The target was 3-hydroxyacyl-[acyl-carrier-protein] dehydratase from Mucilaginibacter.

Target sequence: MLKDSLYTVNALKHADQQIEAMLVLHPGHAIFKGHYPTQPVLPGACMLQMIKEVLEQALDRQLQLIKAGQIKFLNMIDPEKNAEVGMLIKYIPEDNLLKVTATLTTADGAACKLQGMFQLN

Starting minibinder: MTEEEFDEFLEILRKIMGAEIISKNLDEDKGEGIAYFRRGDEIFEVVIKEEPNGALEVFLDKIYTRR

Computed backbone of the complex, before any changes:
Amino acid sequence: MLKDSLYTVNALKHADQQIEAMLVLHPGHAIFKGHYPTQPVLPGACMLQMIKEVLEQALDRQLQLIKAGQIKFLNMIDPEKNAEVGMLIKYIPEDNLLKVTATLTTADGAACKLQGMFQLN
Amino acid sequence: MTEEEFDEFLEILRKIMGAEIISKNLDEDKGEGIAYFRRGDEIFEVVIKEEPNGALEVFLDKIYTRR
């Protein structure tokens, strides 16, 4: 779980099957010491996990990603330059599935876009 | 994308999917990766493609259910 370790949720608004969140990254986290220790970047897979964790918090349910028609990682996030990350999640429940679109943004623009399906547990 | 970056991506994805890695292959020169995951009787295919601008696209889908 990356929440409260890699990032903190500073604001979360959940209404009308839409979640808007403001996240703050912690630049000192060990995950930023990968291949580029002098210029840390947030790994794309972490962006996916952040989406999953925020969605789980908002719904108070456990979820598993089971399909992604497209996940795009558009811009790198340098946590020292852009520690604030905006997240927009829209979802449509269908039985035990959620059809999800999500976007992560910084001051530099969109960093990640997801179109996929999660399974409720 | 390097092999280390690919491995780190797949490890996080394994947890997100609630699945286990069966196999993986990365073509570093083309920036193309493929991995197969199992969750119970289900097998999933993950394809990762690096675009010329450095962006990544990831496709994930179930490919069959074991009987």

Every structure and binding outcome described here was computed, not measured.

Round 1 made Ile12→Thr in the binder's first helix, where isoleucine rested against target Ala45. Per the model, the change probably left recognition of the target intact, and the starting design remained the current lead. Threonine kept the contact, which apparently did not require a fully hydrophobic side chain.

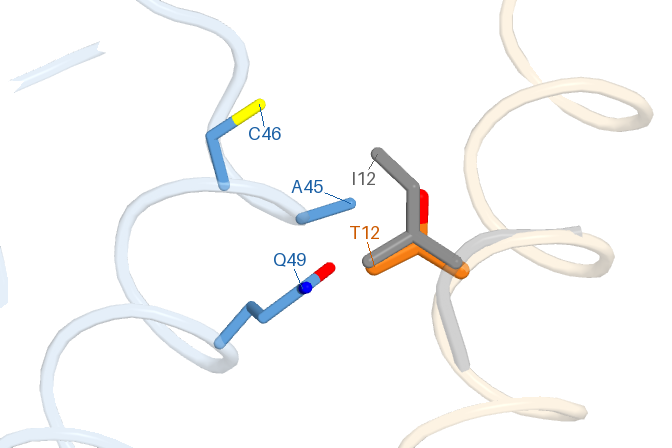
Ile12→Thr, with the old side chain gray, the new one orange, and target Ala45, Cys46 and Gln49 blue. These views use one predicted model apiece and draw its polar contacts as dashes; the text follows the consensus of the predictions, so the two can differ.

Round 2 tried Phe59→Ile in the binder's fourth strand, whose ring lay over target Gly69. It was expected to leave binding as it was, and was not kept. Isoleucine only grazed target Ala68 and Gly69, suggesting that the ring contributed little.

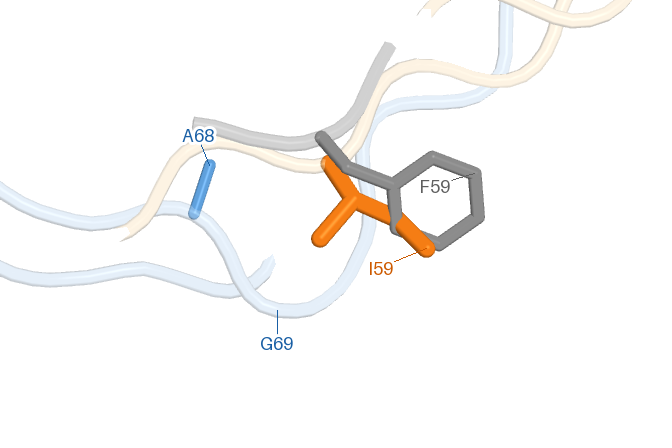
Phe59→Ile beside target Ala68 and Gly69.

Round 3 made Thr2→Val at a binder loop position with no lasting target contact. The predicted comparison with the current lead was a tie, so threonine stayed. Valine did not engage the target either.

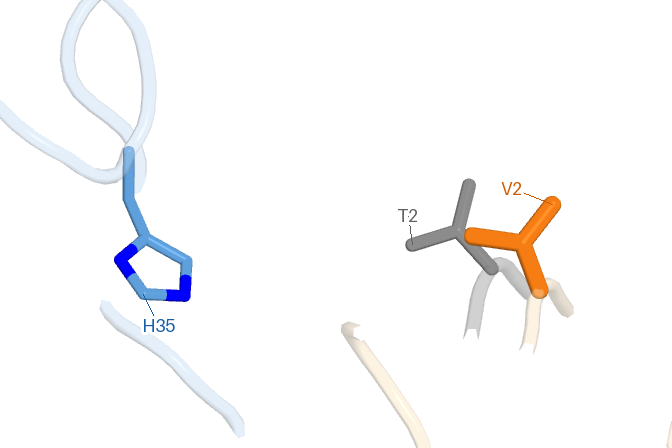
Thr2→Val with target His35.

Round 4 combined Glu4→Ala/Phe9→Leu/Arg39→Asp. Binder Glu4 had no steady partner, Phe9 sat against target Ala45 and Phe73, and Arg39 hydrogen-bonded to target Gln64 and Gln119. The variant showed reduced predicted binding and was dropped. It could not be placed reliably on the target. Losing the ring or reversing the charge at 39 might each have been responsible.

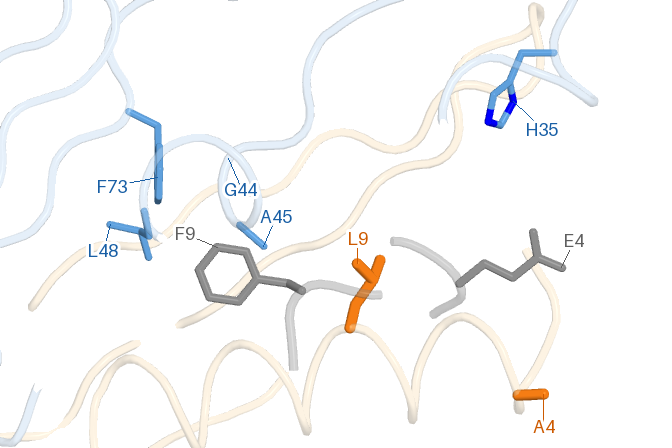
Phe9→Leu and Glu4→Ala with target His35, Ala45, Leu48 and Phe73.

Round 5 paired Arg39→Lys/Leu56→Gln. Arginine reached target Gln64 and Gln119 from the binder's second strand, while leucine, in the fourth, leaned on target Phe73 and shared a backbone hydrogen bond with it. The model said the pair strengthened the interface, making this the current lead. Lysine bonded only to Gln64, glutamine preserved both Phe73 interactions, and binder Phe9 gained target Leu48, while binder Asp61 lost target Lys67. These mixed shifts did not clearly explain the gain.

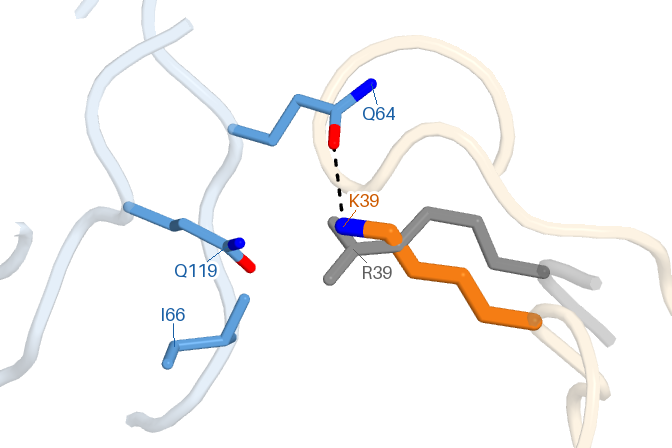
Arg39→Lys with target Gln64, Ile66 and Gln119.

Round 6 made Phe37→Tyr/Glu57→Asp. Binder Phe37 had no regular target contact, whereas Glu57, in the fourth strand, hydrogen-bonded to target Gln70 and lay along Lys72. Per the model, the pair probably enhanced recognition, and both were carried forward. Aspartate kept the hydrogen bond and formed a salt bridge with Lys72, while tyrosine stayed off the interface. The charge pairing may have helped, but this round could not separate the changes.

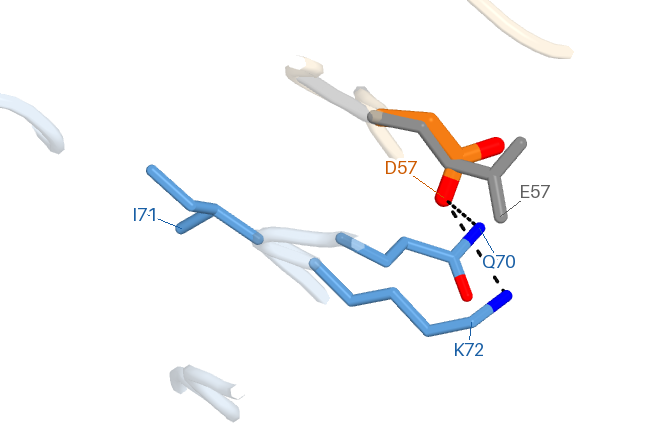
Glu57→Asp with target Gln70, Ile71 and Lys72.

Round 7 introduced Glu8→Trp/Glu51→Tyr/Ala55→Thr. The old residues only brushed the target: Glu8 at His35 and Pro43, Glu51 at Lys72, and Ala55 at Phe73 and Leu74. The set was expected to improve binding and became the current lead. From the first helix, tryptophan spread over target Ile31, His35, Pro43, Ala45 and Cys46. Threonine settled against target Leu74, and tyrosine found no steady partner. Covering a largely nonpolar patch with a broad ring was a plausible source of the gain, though it was not tested alone.

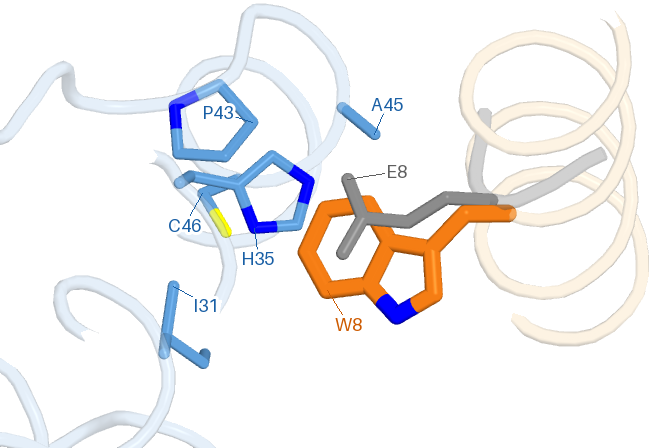
Glu8→Trp with target Ile31, His35, Pro43, Ala45 and Cys46.

Round 8 tried Asp57→Glu, where aspartate now only skimmed target Ile71 and Lys72. Against the current lead, computed binding was a tie, and aspartate stayed. Glutamate recovered the hydrogen bond to target Gln70 and the packing along Lys72. Either acid seemed to serve, which cautioned against crediting round 6 to aspartate alone.

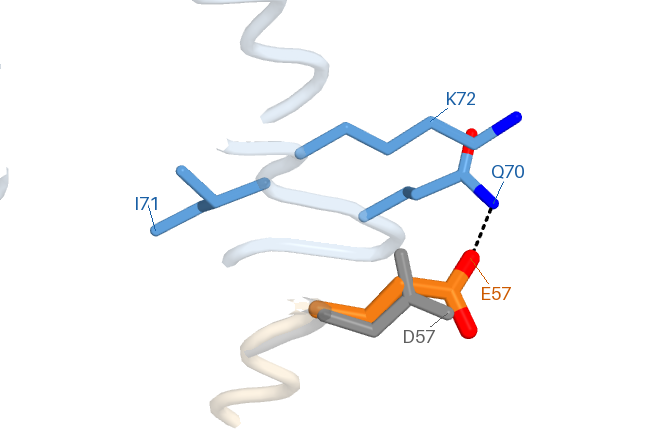
Asp57→Glu with target Gln70, Ile71 and Lys72.

Round 9 made Glu11→Arg at a binder helix position without stable target contact. The variant showed improved binding in the prediction and was adopted. Arginine made no stable contact either, so the contacts left this result unexplained.

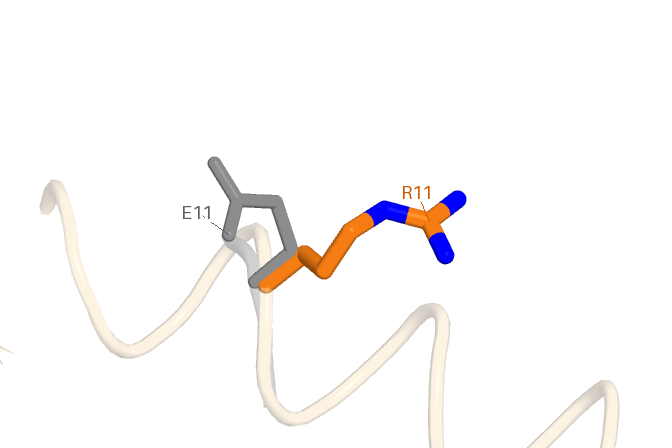
Glu11→Arg, with no target residue near enough to draw.

Round 10 combined Met17→Ile/Asp57→Asn/Lys62→Ile. Binder Met17 grazed target Gln64 and Leu65, Lys62 grazed target Ile66, and Asp57 formed a salt bridge with target Lys72 in the current lead. The model said the set greatly weakened the interface, and it was discarded. Ile17 packed against Leu65 and Ile62 remained marginal, while asparagine gave up the salt bridge. Losing the negative charge could have mattered, but the isoleucines could not be ruled out.

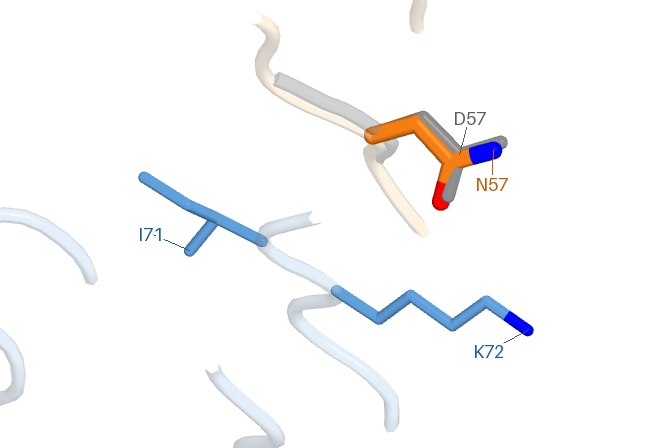
Asp57→Asn with target Ile71 and Lys72.

Round 11 made Phe9→Leu alone, replacing a helix residue nestled among target Ala45, Leu48 and Phe73. Per the model, this probably impaired recognition severely, so phenylalanine stayed. No dependable bound arrangement emerged. Since leucine is also hydrophobic, the site likely needed the ring's size or flat shape, and this change could have accounted for round 4.

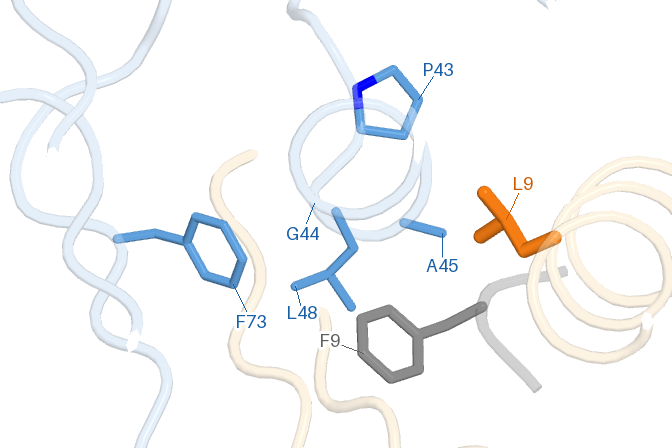
Phe9→Leu with target Ala45, Leu48 and Phe73.

Round 12 tried Leu13→Val/Lys39→Gln/Leu60→Glu. Binder Leu13 lightly touched target Leu48 and Leu65, and Lys39 hydrogen-bonded to target Gln64. Leu60, in the fourth strand, lay against target Leu65 through Ala68, with a backbone hydrogen bond to Ala68. The set was expected to weaken binding sharply and was not kept. The binder's position became uncertain. Putting a charge against mostly nonpolar side chains was a likely cause, though the other changes may have contributed.

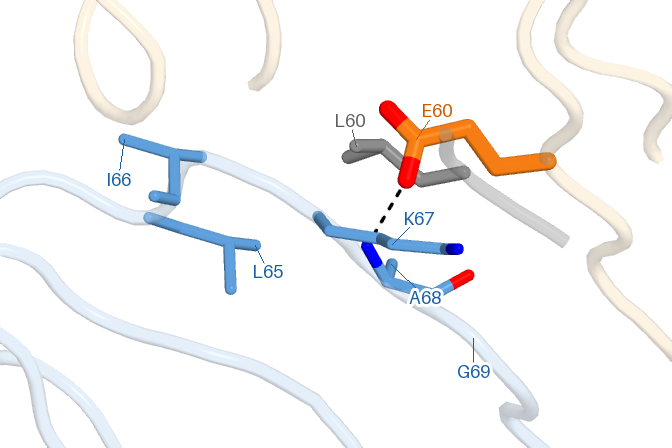
Leu60→Glu with target Leu65 through Gly69.

Round 13 made Ile12→Glu, where isoleucine still touched target Ala45. Against the current lead, the predicted advantage went to the variant, which replaced it. Glutamate packed against the same alanine, so the contacts offered no explanation. Together with the earlier threonine, it suggested that this position accepted polar side chains.

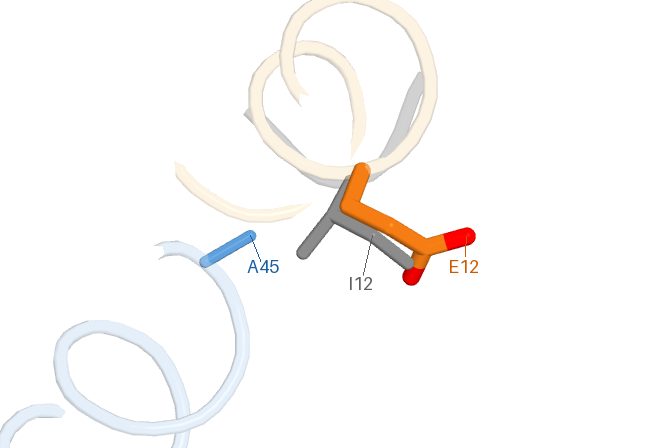
Ile12→Glu beside target Ala45.

Round 14 paired Phe44→Tyr/Val58→Ile. Phe44, in the binder's third strand, rested on target Ile66, while Val58 met target Ile71 and Phe73 and bonded to the Ile71 backbone. The variant showed reduced modelled binding and was set aside. Both new residues kept those contacts, but binder Trp8 lost target Cys46. Extra bulk at either position may have disturbed a close fit.

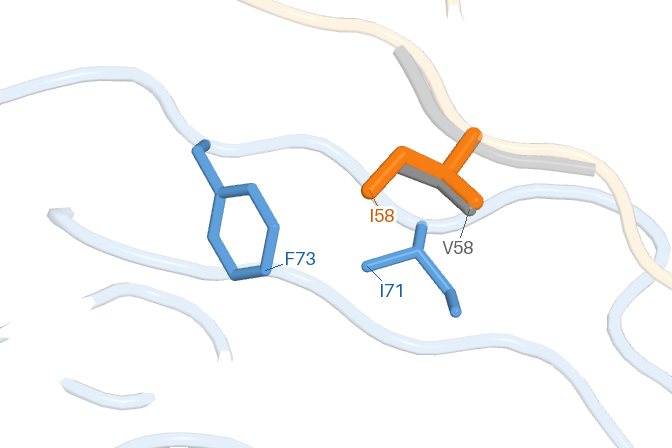
Val58→Ile with target Ile71 and Phe73.

Round 15 made Phe9→Gln/Leu60→Gln. The phenylalanine contacted target Ala45, Leu48 and Phe73, and the leucine target Leu65 through Ala68. The model said the pair weakened the interface greatly, and the current lead stood. There was no trustworthy complex to inspect. As in earlier rounds at these positions, the loss of well-fitted hydrophobic packing seemed the likely reason.

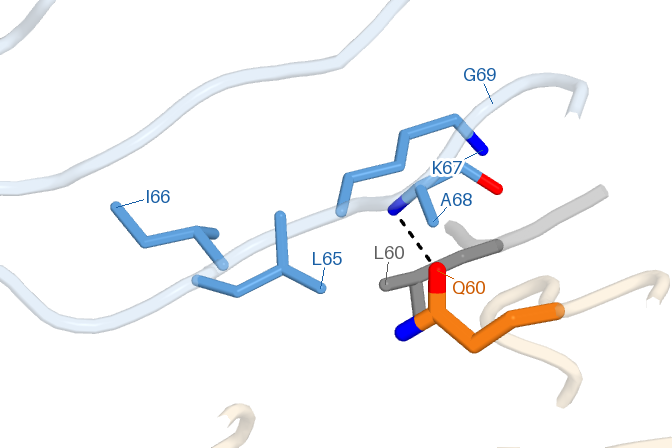
Leu60→Gln with target Leu65 through Gly69.

Round 16 tried Lys30→Arg/Glu42→Lys, in a binder loop and the third strand, neither steadily touching the target. Per the model, recognition probably stayed intact, and neither change was retained. Arg30 remained unengaged and Lys42 only brushed target Gln119, presumably too lightly to matter.

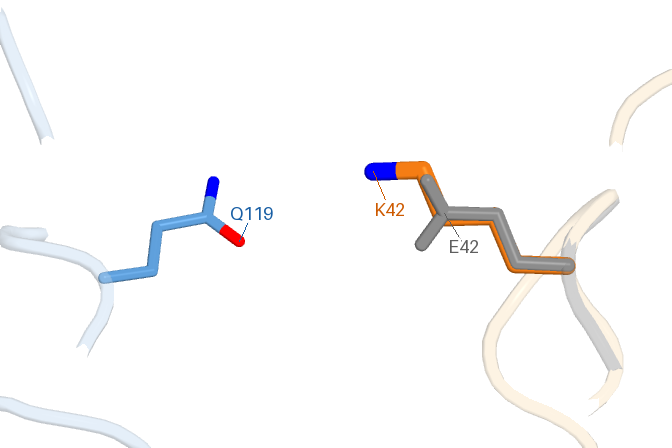
Glu42→Lys near target Gln119.

Round 17 made Ile16→Trp in the binder's first helix. Isoleucine sat among target Leu48, Gln49, Lys52 and Leu65 and shared a backbone hydrogen bond with Leu65. The change was expected to weaken binding severely and was rejected. The binder could no longer be positioned with confidence, probably because this already occupied site lacked room for tryptophan.

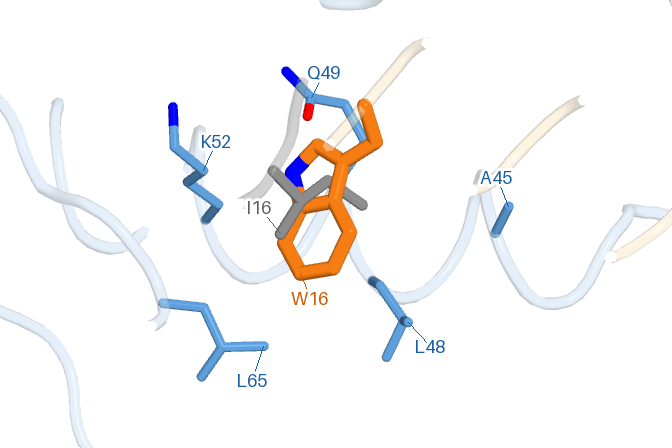
Ile16→Trp with target Leu48, Gln49, Lys52 and Leu65.

Round 18 combined Phe44→Val/Asp57→Arg. Phenylalanine covered target Ile66, and aspartate lightly touched target Ile71 and Lys72. The predicted advantage went to the current lead, which was kept. Valine lost Ile66, and arginine brought a positive charge close to Lys72. Lost packing, repulsion or both apparently outweighed a new salt bridge between binder Asp61 and target Lys67.

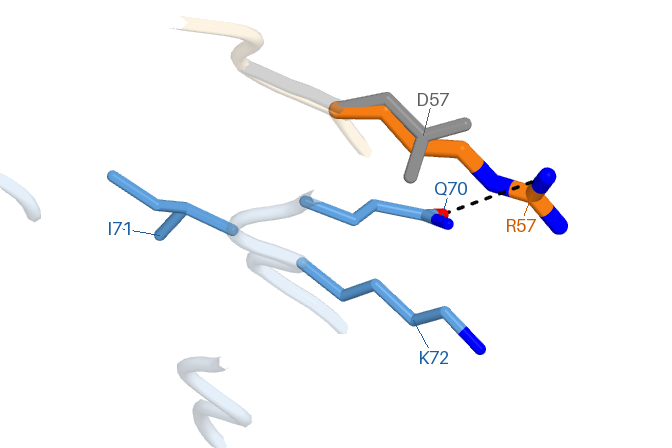
Asp57→Arg with target Gln70, Ile71 and Lys72.

The best design overall came from round 13 and carried Glu8→Trp/Glu11→Arg/Ile12→Glu/Phe37→Tyr/Arg39→Lys/Glu51→Tyr/Ala55→Thr/Leu56→Gln/Glu57→Asp. It was predicted to bind far better than the starting design, with a confidently modelled interface.

Final sequence: MTEEEFDWFLRELRKIMGAEIISKNLDEDKGEGIAYYRKGDEIFEVVIKEYPNGTQDVFLDKIYTRR

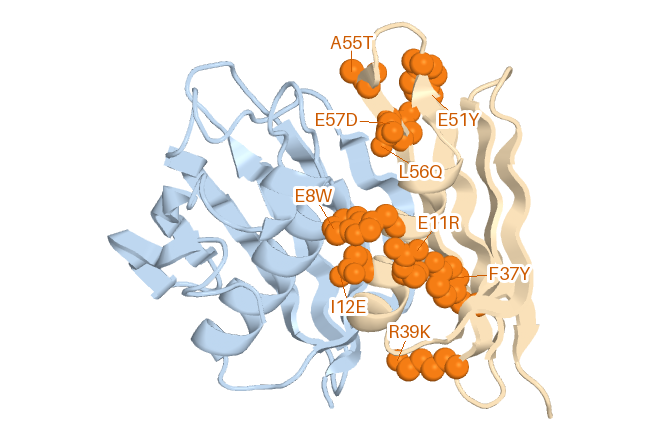
The final complex, with the target pale blue, the binder pale orange and side chains that differ from the start as orange spheres.

The predictions favored a binder that engaged this target with both a strand and a helix. Along the strand, binder Gln56, Val58 and Leu60 made backbone hydrogen bonds to target Phe73, Ile71 and Ala68, with valine and leucine supplying nonpolar packing. Binder Phe44 on target Ile66, Thr55 on target Leu74 and Lys39 bonded to target Gln64 flanked that pairing, and either acid suited position 57 near target Lys72. On the helix, the predictions favored phenylalanine at 9 against target Ala45, Leu48 and Phe73, and a compact hydrophobic residue at 16 between target Leu48 and Leu65. The best design also had a broad aromatic at 8 over target His35 and Pro43, and Glu5 bonded to target Tyr36. Binder Arg11 and Glu12 each helped for reasons the contacts did not reveal.

The predictions argued most directly against shrinking binder Phe9 or putting tryptophan at 16. On the less certain evidence of combined changes, they also disfavored a polar or charged residue at 60, a neutral or positive one at 57, and departures from Phe44 and Val58.